# A nanobody against a colicin D immunity domain protein

The target is a colicin D immunity protein domain-containing protein from Pseudomonadota.

Target sequence: MSSIEWLEPYILLVTQFVVGEVTAGQFEASYMDMFKNESREIPDDIYDVLNDLFSDVDAYCGDPDLRGDEDLDELTLLSRAKEALRKLT

Starting nanobody, numbered sequentially along its chain: QVQLQESGGGLVQPGGSLRLSCAASGFTFSDYFMSWVRQAPGEGREWVSSIFPRGGLTYYADSVKGRFTIARDNVKNTLYLLMDSLKSDDTAVYYCARIDLDDPNAPVSWGQGTQVTVSS

The predicted pose of the binder on its target:
């Protein structure tokens, strides 16, 4: 079974965020939905990368008035998304 | 110092074909994840296609899958987008993009773009 088929949607979505097609809010919503509905068997090392990015997405807060010290802003989320893309490719 | 120079755009009728090129310099081209991104007037950016530095893996947006082909020539330091079965919805400025995965804080590098116009 090809590992590339199940990985492709994550690579596509992360790339769309990195190049500016989707906003951080759109990326957050789409990534949360995709990962929460993931039912495929994923190798542990790849799963760890996707789960780490999920934690970053979960910590993202787009409203500076609501953002606490432990929350991520858009630029930090973008940096974490690029880091994930590097690890997956 | 990074330079990306797109070319090959033009006016074409629906159903037509074009080949876009992106000449790269100022970096080791073969090491980079490269993308095509397009932007129509008054619209946001739309990712079109990406290609891995090795392994030949390619990815396409659903809107272009089966019609467009991304390719690279690491000897000539050139990225290509072969576009077939063009539609009016494909009208946009097409940008070559380099994503630096080794420096997550580095911005995406962009070319100046090349205009593709699909009109009868």
């Amino acid at each position: 079974m090809s590992s590339i088929e199940w990985l492709e949607p994550y690579i596509l979505l992360v790339t769309q965020f990195v190049v500016g097609e989707v906003t951080a809010g759109q990326f957050e919503a789409s990534y949360m939905d995709m990962f929460k509905n993931e039912s495929r068997e994923i190798p542990d090392d790849i799963y760890d990368v996707l789960n780490d990015l999920f934690s970053d997405v979960d910590a993202y807060c787009g409203d500076p008035d609501l953002r606490g010290d432990e929350d991520l802003d858009e630029l930090t989320l973008l940096s974490r998304a690029k880091e994930a893309l590097r690890k997956l490719t | 110092q990074v330079q990306l120079q797109e070319s090959g755009g033009g006016l074409v009728q629906p159903g037509g074909s074009l080949r876009l090129s992106c000449a790269a310099s100022g970096f080791t081209f073969s090491d980079y994840f490269m993308s095509w991104v397009r932007q129509a007037p008054g619209e946001g950016r739309e990712w079109v296609s990406s290609i891995f530095p090795r392994g030949g893996l390619t990815y396409y947006a659903d809107s272009v899958k089966g019609r467009f082909t991304i390719a690279r020539d690491n000897v000539k330091n050139t990225l290509y987008l072969l576009m077939d079965s063009l539609k009016s919805d494909d009208t946009a400025v097409y940008y070559c993009a380099r994503i630096d995965l080794d420096d997550p804080n580095a911005p995406v590098s962009w070319g100046q773009g090349t205009q593709v116009t699909v009109s009868s």

Every structure and every effect on binding described here is a computer prediction, and none has been measured.

## CDR3 and the end of CDR1

What does D103→E do in the binder's CDR3 loop? It is predicted to be harmless, scoring about level with the starting design. D103 makes a backbone hydrogen bond to target K82, whereas E103, with the same charge and one more methylene, only grazes that lysine. This particular bond therefore seems dispensable. The starting design remains the current lead.

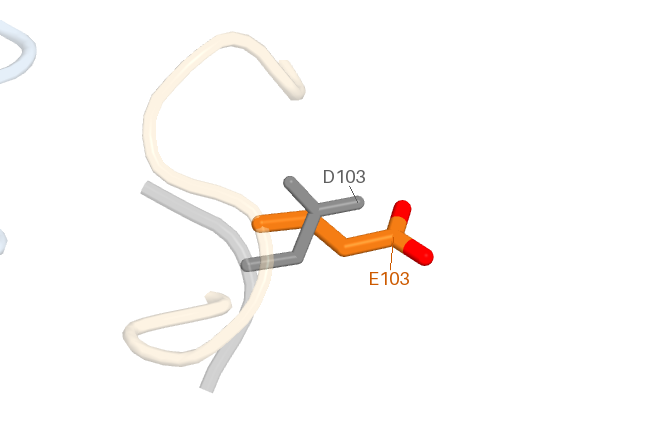
D103→E, with the old side chain in gray and the new one in orange; target residues are blue in close-ups, but none is near enough to be drawn here. Dashes in these pictures mark polar contacts in a single prediction; the text follows the consensus of the predictions, so the two can differ.

How does the same swap fare nearby, as D100→E? It is predicted to be tolerated, with no real gain, and is not carried forward. Binder D100 also has a backbone hydrogen bond to target K82, which fades to a faint contact with glutamate. In the current lead, binder P104 and A106 bond to the same lysine, so the loop may have enough anchors to spare one.

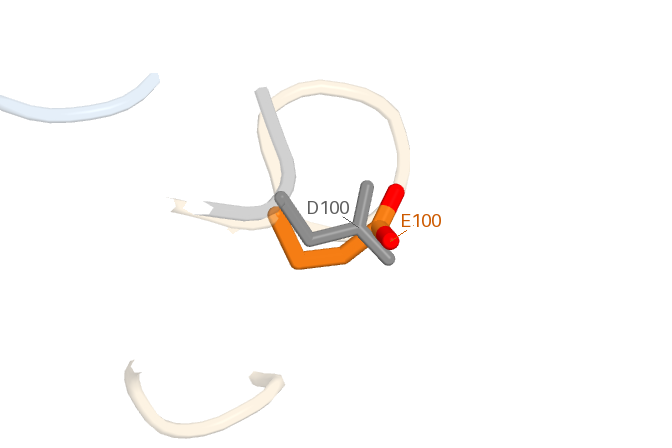
D100→E, with no target residue near enough to be drawn.

What happens with S35→D, at the end of CDR1? Computed binding goes down sharply, and serine stays. Binder S35 lightly touches target T15, while the aspartate variant cannot be placed reliably on the target, so its contacts are unknown. A plausible reason is that a carboxylate here would be shut away from water near target T15 and V19, neither of which can offset its charge.

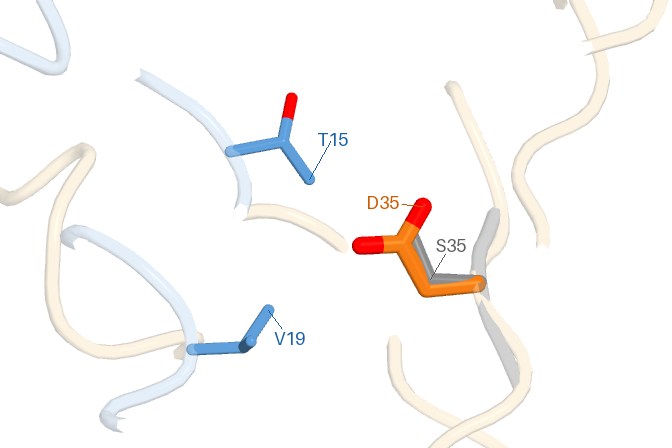
S35→D, with the variant laid onto the earlier design's pose beside target T15 and V19.

Does shortening a CDR3 side chain with N105→S make a difference? The variant scores about the same as the current lead, which keeps its asparagine. Binder N105 hydrogen-bonds to target S79, and the shorter serine has no lasting contact with the target. Polar groups can bond to water instead of each other, which may be why losing this link costs so little.

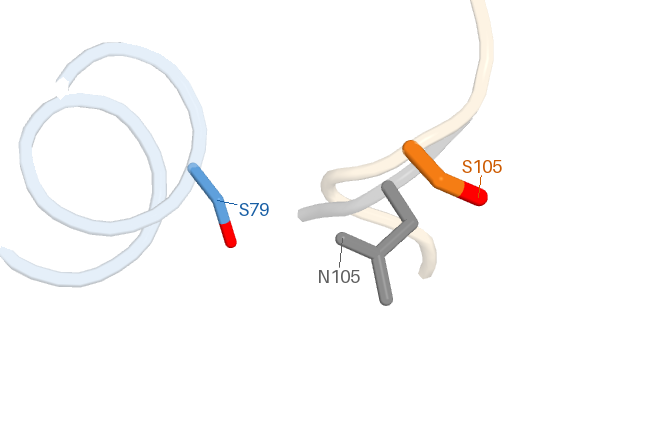
N105→S, shown with target S79.

## CDR2 and CDR3 beside the target's helices and C-terminus

What follows from G55→N in CDR2? The variant is predicted to bind better and becomes the current lead. Glycine makes no stable contact, but asparagine hydrogen-bonds to the backbone of target T89, the last residue of the chain shown. An amide suits exposed backbone because it can both donate and accept hydrogen bonds.

The binder's framework gains contacts too, with R45 settling against target G20 and W47 against target V19. The benefit may thus reflect a better overall seating as well as the new bond.

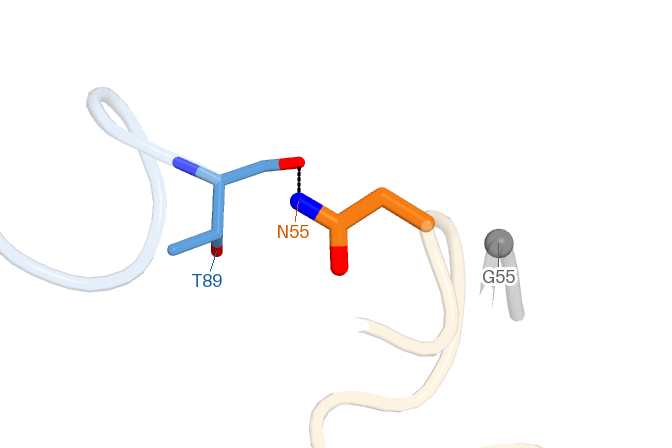
G55→N beside target T89, with the old binder laid onto the new pose.

Does it matter where a side chain branches, as tested by I99→L in CDR3? The change is predicted to be harmful, so isoleucine is kept. Binder I99 rests against target V18, and leucine reaches both V18 and V19. Elsewhere, binder F33 picks up target L85, while binder W47 loses its contact with target V19. Leucine may be intruding where the tryptophan fitted better. Touching more of a hydrophobic patch need not mean fitting it well.

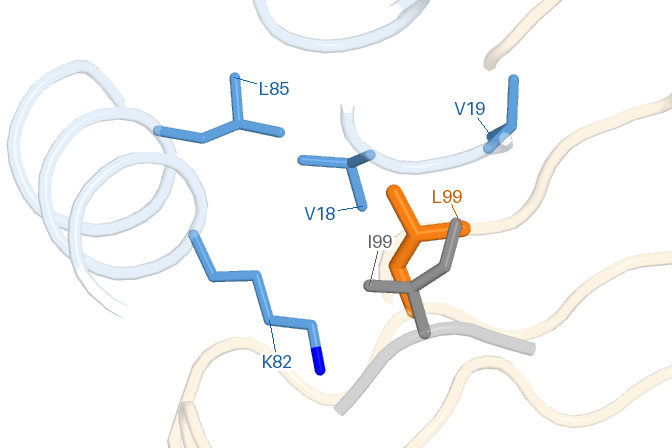
I99→L among target V18, V19, K82 and L85.

What comes of trading a charge for a hydrocarbon with R54→I? Computed binding hardly moves, and the current lead is unchanged. Neither arginine nor isoleucine at this CDR2 position keeps a contact with the target, which probably explains why such different side chains perform alike.

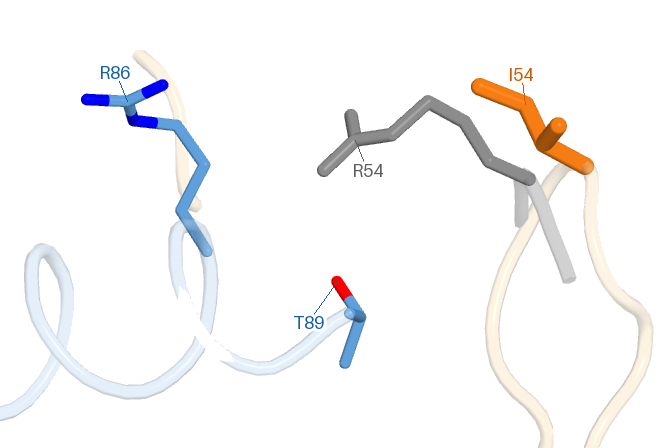
R54→I, shown with target R86 and T89.

How does CDR2 respond to Y59→P? This variant scores below the current lead and is set aside. Binder Y59 lies against E8, I11 and L12 on a target helix, whereas proline only brushes I11 and L12. Binder R45 also loses target G20, and new packing of binder F33 on target L85 and binder N55 on target T89 does not make up the difference. Losing the broad ring is a likely cause, and proline may also strain the backbone.

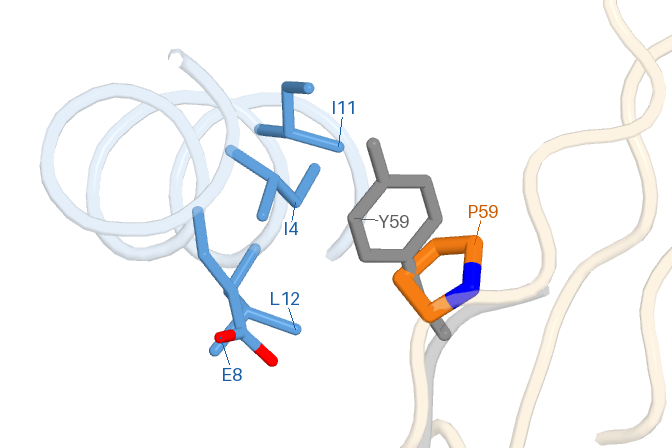
Y59→P, shown with target I4, E8, I11 and L12.

What if N55→L puts a nonpolar group of similar size in place of the amide? The variant is predicted to bind worse, and asparagine stays. The hydrogen bond from binder N55 to the backbone of target T89 disappears, and leucine finds no steady partner in its place. This suggests that asparagine contributes through its polarity, and that bulk alone is no substitute.

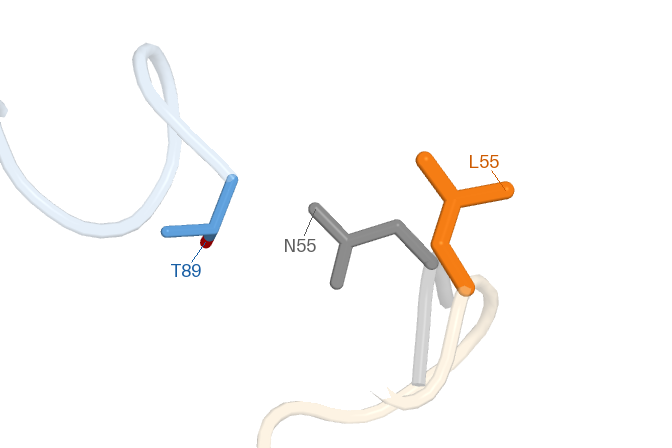
N55→L beside target T89.

What does one extra carbon do in CDR3, through V108→I? It is predicted to be advantageous, and the current lead now carries G55→N + V108→I. Valine just grazes target V18, while isoleucine grazes both V18 and V19. A longer hydrocarbon may cover this nonpolar patch more fully, although contacts so light leave that uncertain. Binder D103 loses its backbone bond to target K82, another sign that the design can do without it.

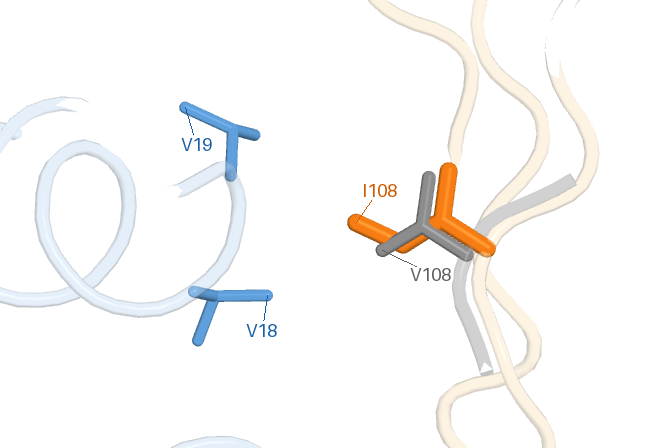
V108→I beside target V18 and V19.

With I108 in place, what is the effect of restoring glycine by N55→G? Computed binding goes down steeply, so N55 is retained. The hydrogen bond to the backbone of target T89 is lost. Farther away, binder R45 no longer meets target G20, and binder W47 parts from target Q16. As when asparagine was introduced, this CDR2 position appears to affect how the framework sits.

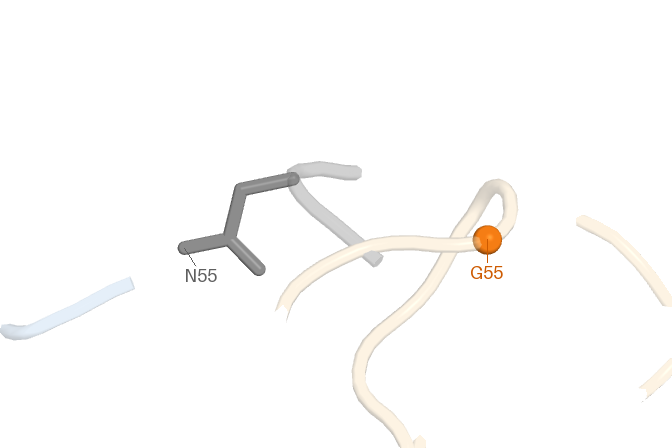
N55→G, with the old binder laid onto the new pose and no target residue near enough to be drawn.

## CDR1 and CDR2

How does F33→R play out in CDR1? It is predicted to be severely damaging, and phenylalanine is kept. Binder F33 presses against target T15, but with arginine the prediction settles on no trustworthy arrangement of the complex. The likely difficulty is that a flat, nonpolar ring has given way to a flexible, charged group that is costly to bury against the helix.

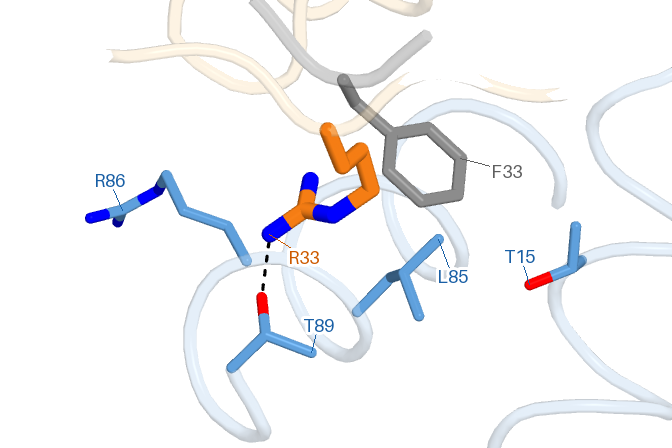
F33→R, shown with target T15, L85, R86 and T89.

What happens when Y59→L exchanges an aromatic side chain for an aliphatic one? The variant is predicted to bind worse and is not adopted. Leucine keeps target I11 and L12 and adds T15, but gives up E8.

Other contacts shift as well. Binder V37 loses target V19, and binder R45 loses both its hydrogen bond to the V19 backbone and its packing against target G20. In exchange, binder W47 packs against target E21 and binder I108 against target V19. The smaller side chain seems to reseat the nanobody at the framework's expense.

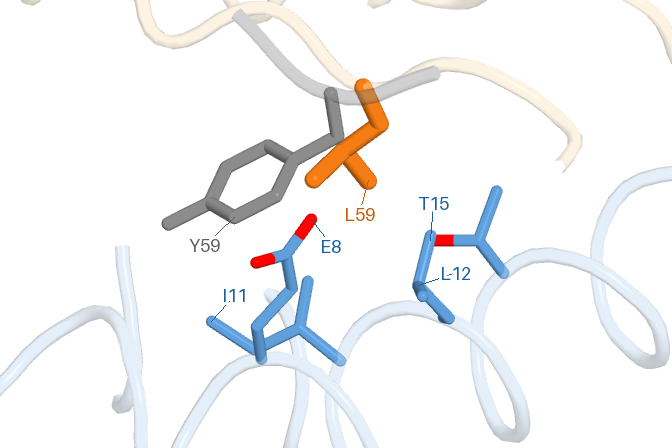
Y59→L, shown with target E8, I11, L12 and T15.

What does a smaller side chain in CDR1, F29→V, bring? The variant scores far above the current lead and takes its place, keeping N55 and I108. Neither phenylalanine nor valine at this position holds a contact with the target, so the contacts do not explain the result. Residue 29 often points into a nanobody's own fold, and valine might alter how the loops sit, but that is conjecture.

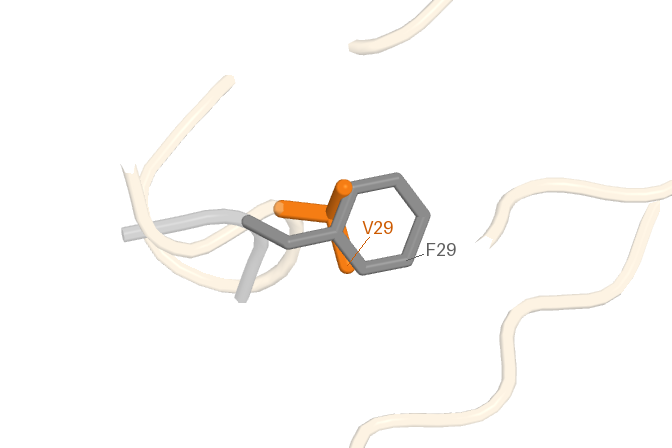
F29→V, with no target residue close enough to appear.

Does T58→A, next to binder Y59, have any effect? It is predicted to be harmless but brings no gain, so threonine stays. Neither residue has a persistent contact with the target. Neighbouring side chains in a strand usually point opposite ways, which may be why position 58 accepts a change while position 59 is sensitive.

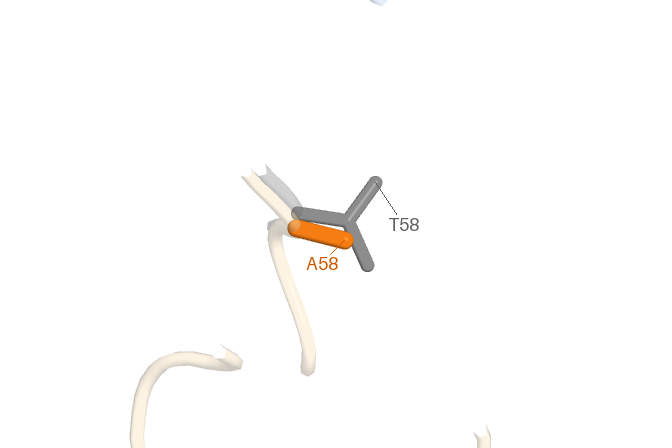
T58→A, with no target residue within drawing range.

How does an acid compare with an amide in N55→D? The change is predicted to be tolerated, scoring about level, and the current lead keeps asparagine. In this lead, which includes V29, binder N55 only skims target T89, and aspartate has no steady contact at all. There may now be little to lose here, or a small polar residue may support the loop in a way that glycine and leucine do not. Those were tried in earlier leads, so the two explanations cannot be separated.

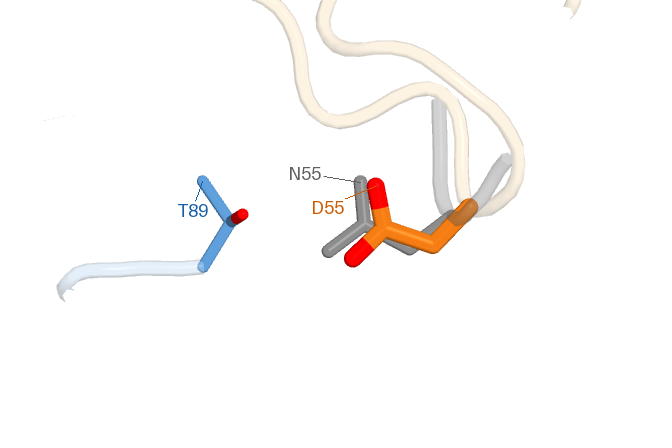
N55→D beside target T89.

What results from placing a positive charge in CDR2 with Y59→R? Computed binding goes down, and tyrosine stays. Binder Y59 packs against target E8, I11 and L12, while arginine forms a salt bridge with E8 and still lies against I11 and L12. The contacts alone do not account for the drop. Perhaps a charge pair near solvent is worth less than the fit of a rigid ring against the helix, which would agree with the proline and leucine results.

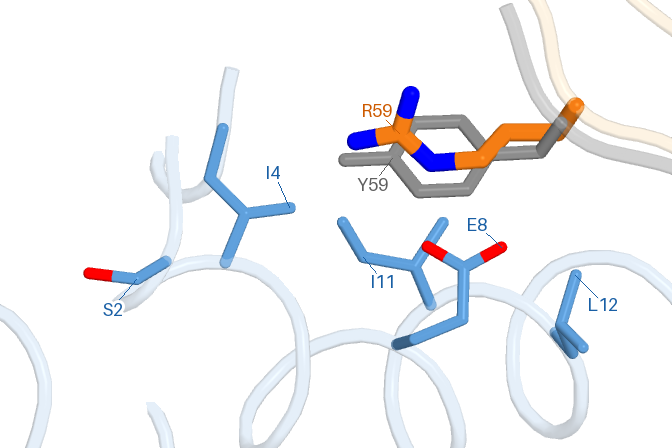
Y59→R, shown with target S2, I4, E8, I11 and L12.

## The interface as a whole

The best design carries F29→V + G55→N + V108→I. It is predicted to bind far better than the starting nanobody, and its interface is modelled with confidence.

Final sequence: QVQLQESGGGLVQPGGSLRLSCAASGFTVSDYFMSWVRQAPGEGREWVSSIFPRNGLTYYADSVKGRFTIARDNVKNTLYLLMDSLKSDDTAVYYCARIDLDDPNAPISWGQGTQVTVSS

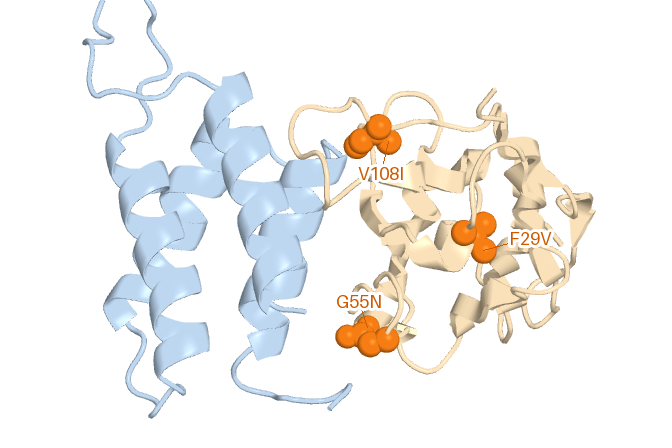
The whole final complex, with the target in pale blue, the binder in pale orange and the side chains that differ from the start as orange spheres.

The predictions favor aromatic and aliphatic side chains over the target helix that runs through E8 to V19. Binder Y59 covers target E8, I11 and L12, and binder W47 covers target L12, T15, Q16 and V19. Binder F33 and F52 bridge from this helix to target L85. The target's V18 and V19 suit branched hydrocarbons, supplied by binder V37, I99 and I108, with isoleucine preferred over leucine at 99 and over valine at 108.

Polar links border this patch: binder K65 forms a salt bridge with target E8, binder R45 bonds to the backbone of target V19, and binder W47 makes a backbone bond to target E21. Along the target helix from S79 to R86, binder L101 and P104 provide packing, while P104 and A106 hold target K82 through backbone bonds. Many of these positions were never varied, so their roles are inferred from the modelled structure alone.

The predictions also favor a small polar residue, asparagine or aspartate, at binder position 55, and valine over phenylalanine at 29, for reasons that remain unclear. They are indifferent to the changes tried at binder positions 54, 58, 100, 103 and 105. They argue against arginine at 33, aspartate at 35, glycine or leucine at 55, and giving up the tyrosine at 59, even in return for a salt bridge.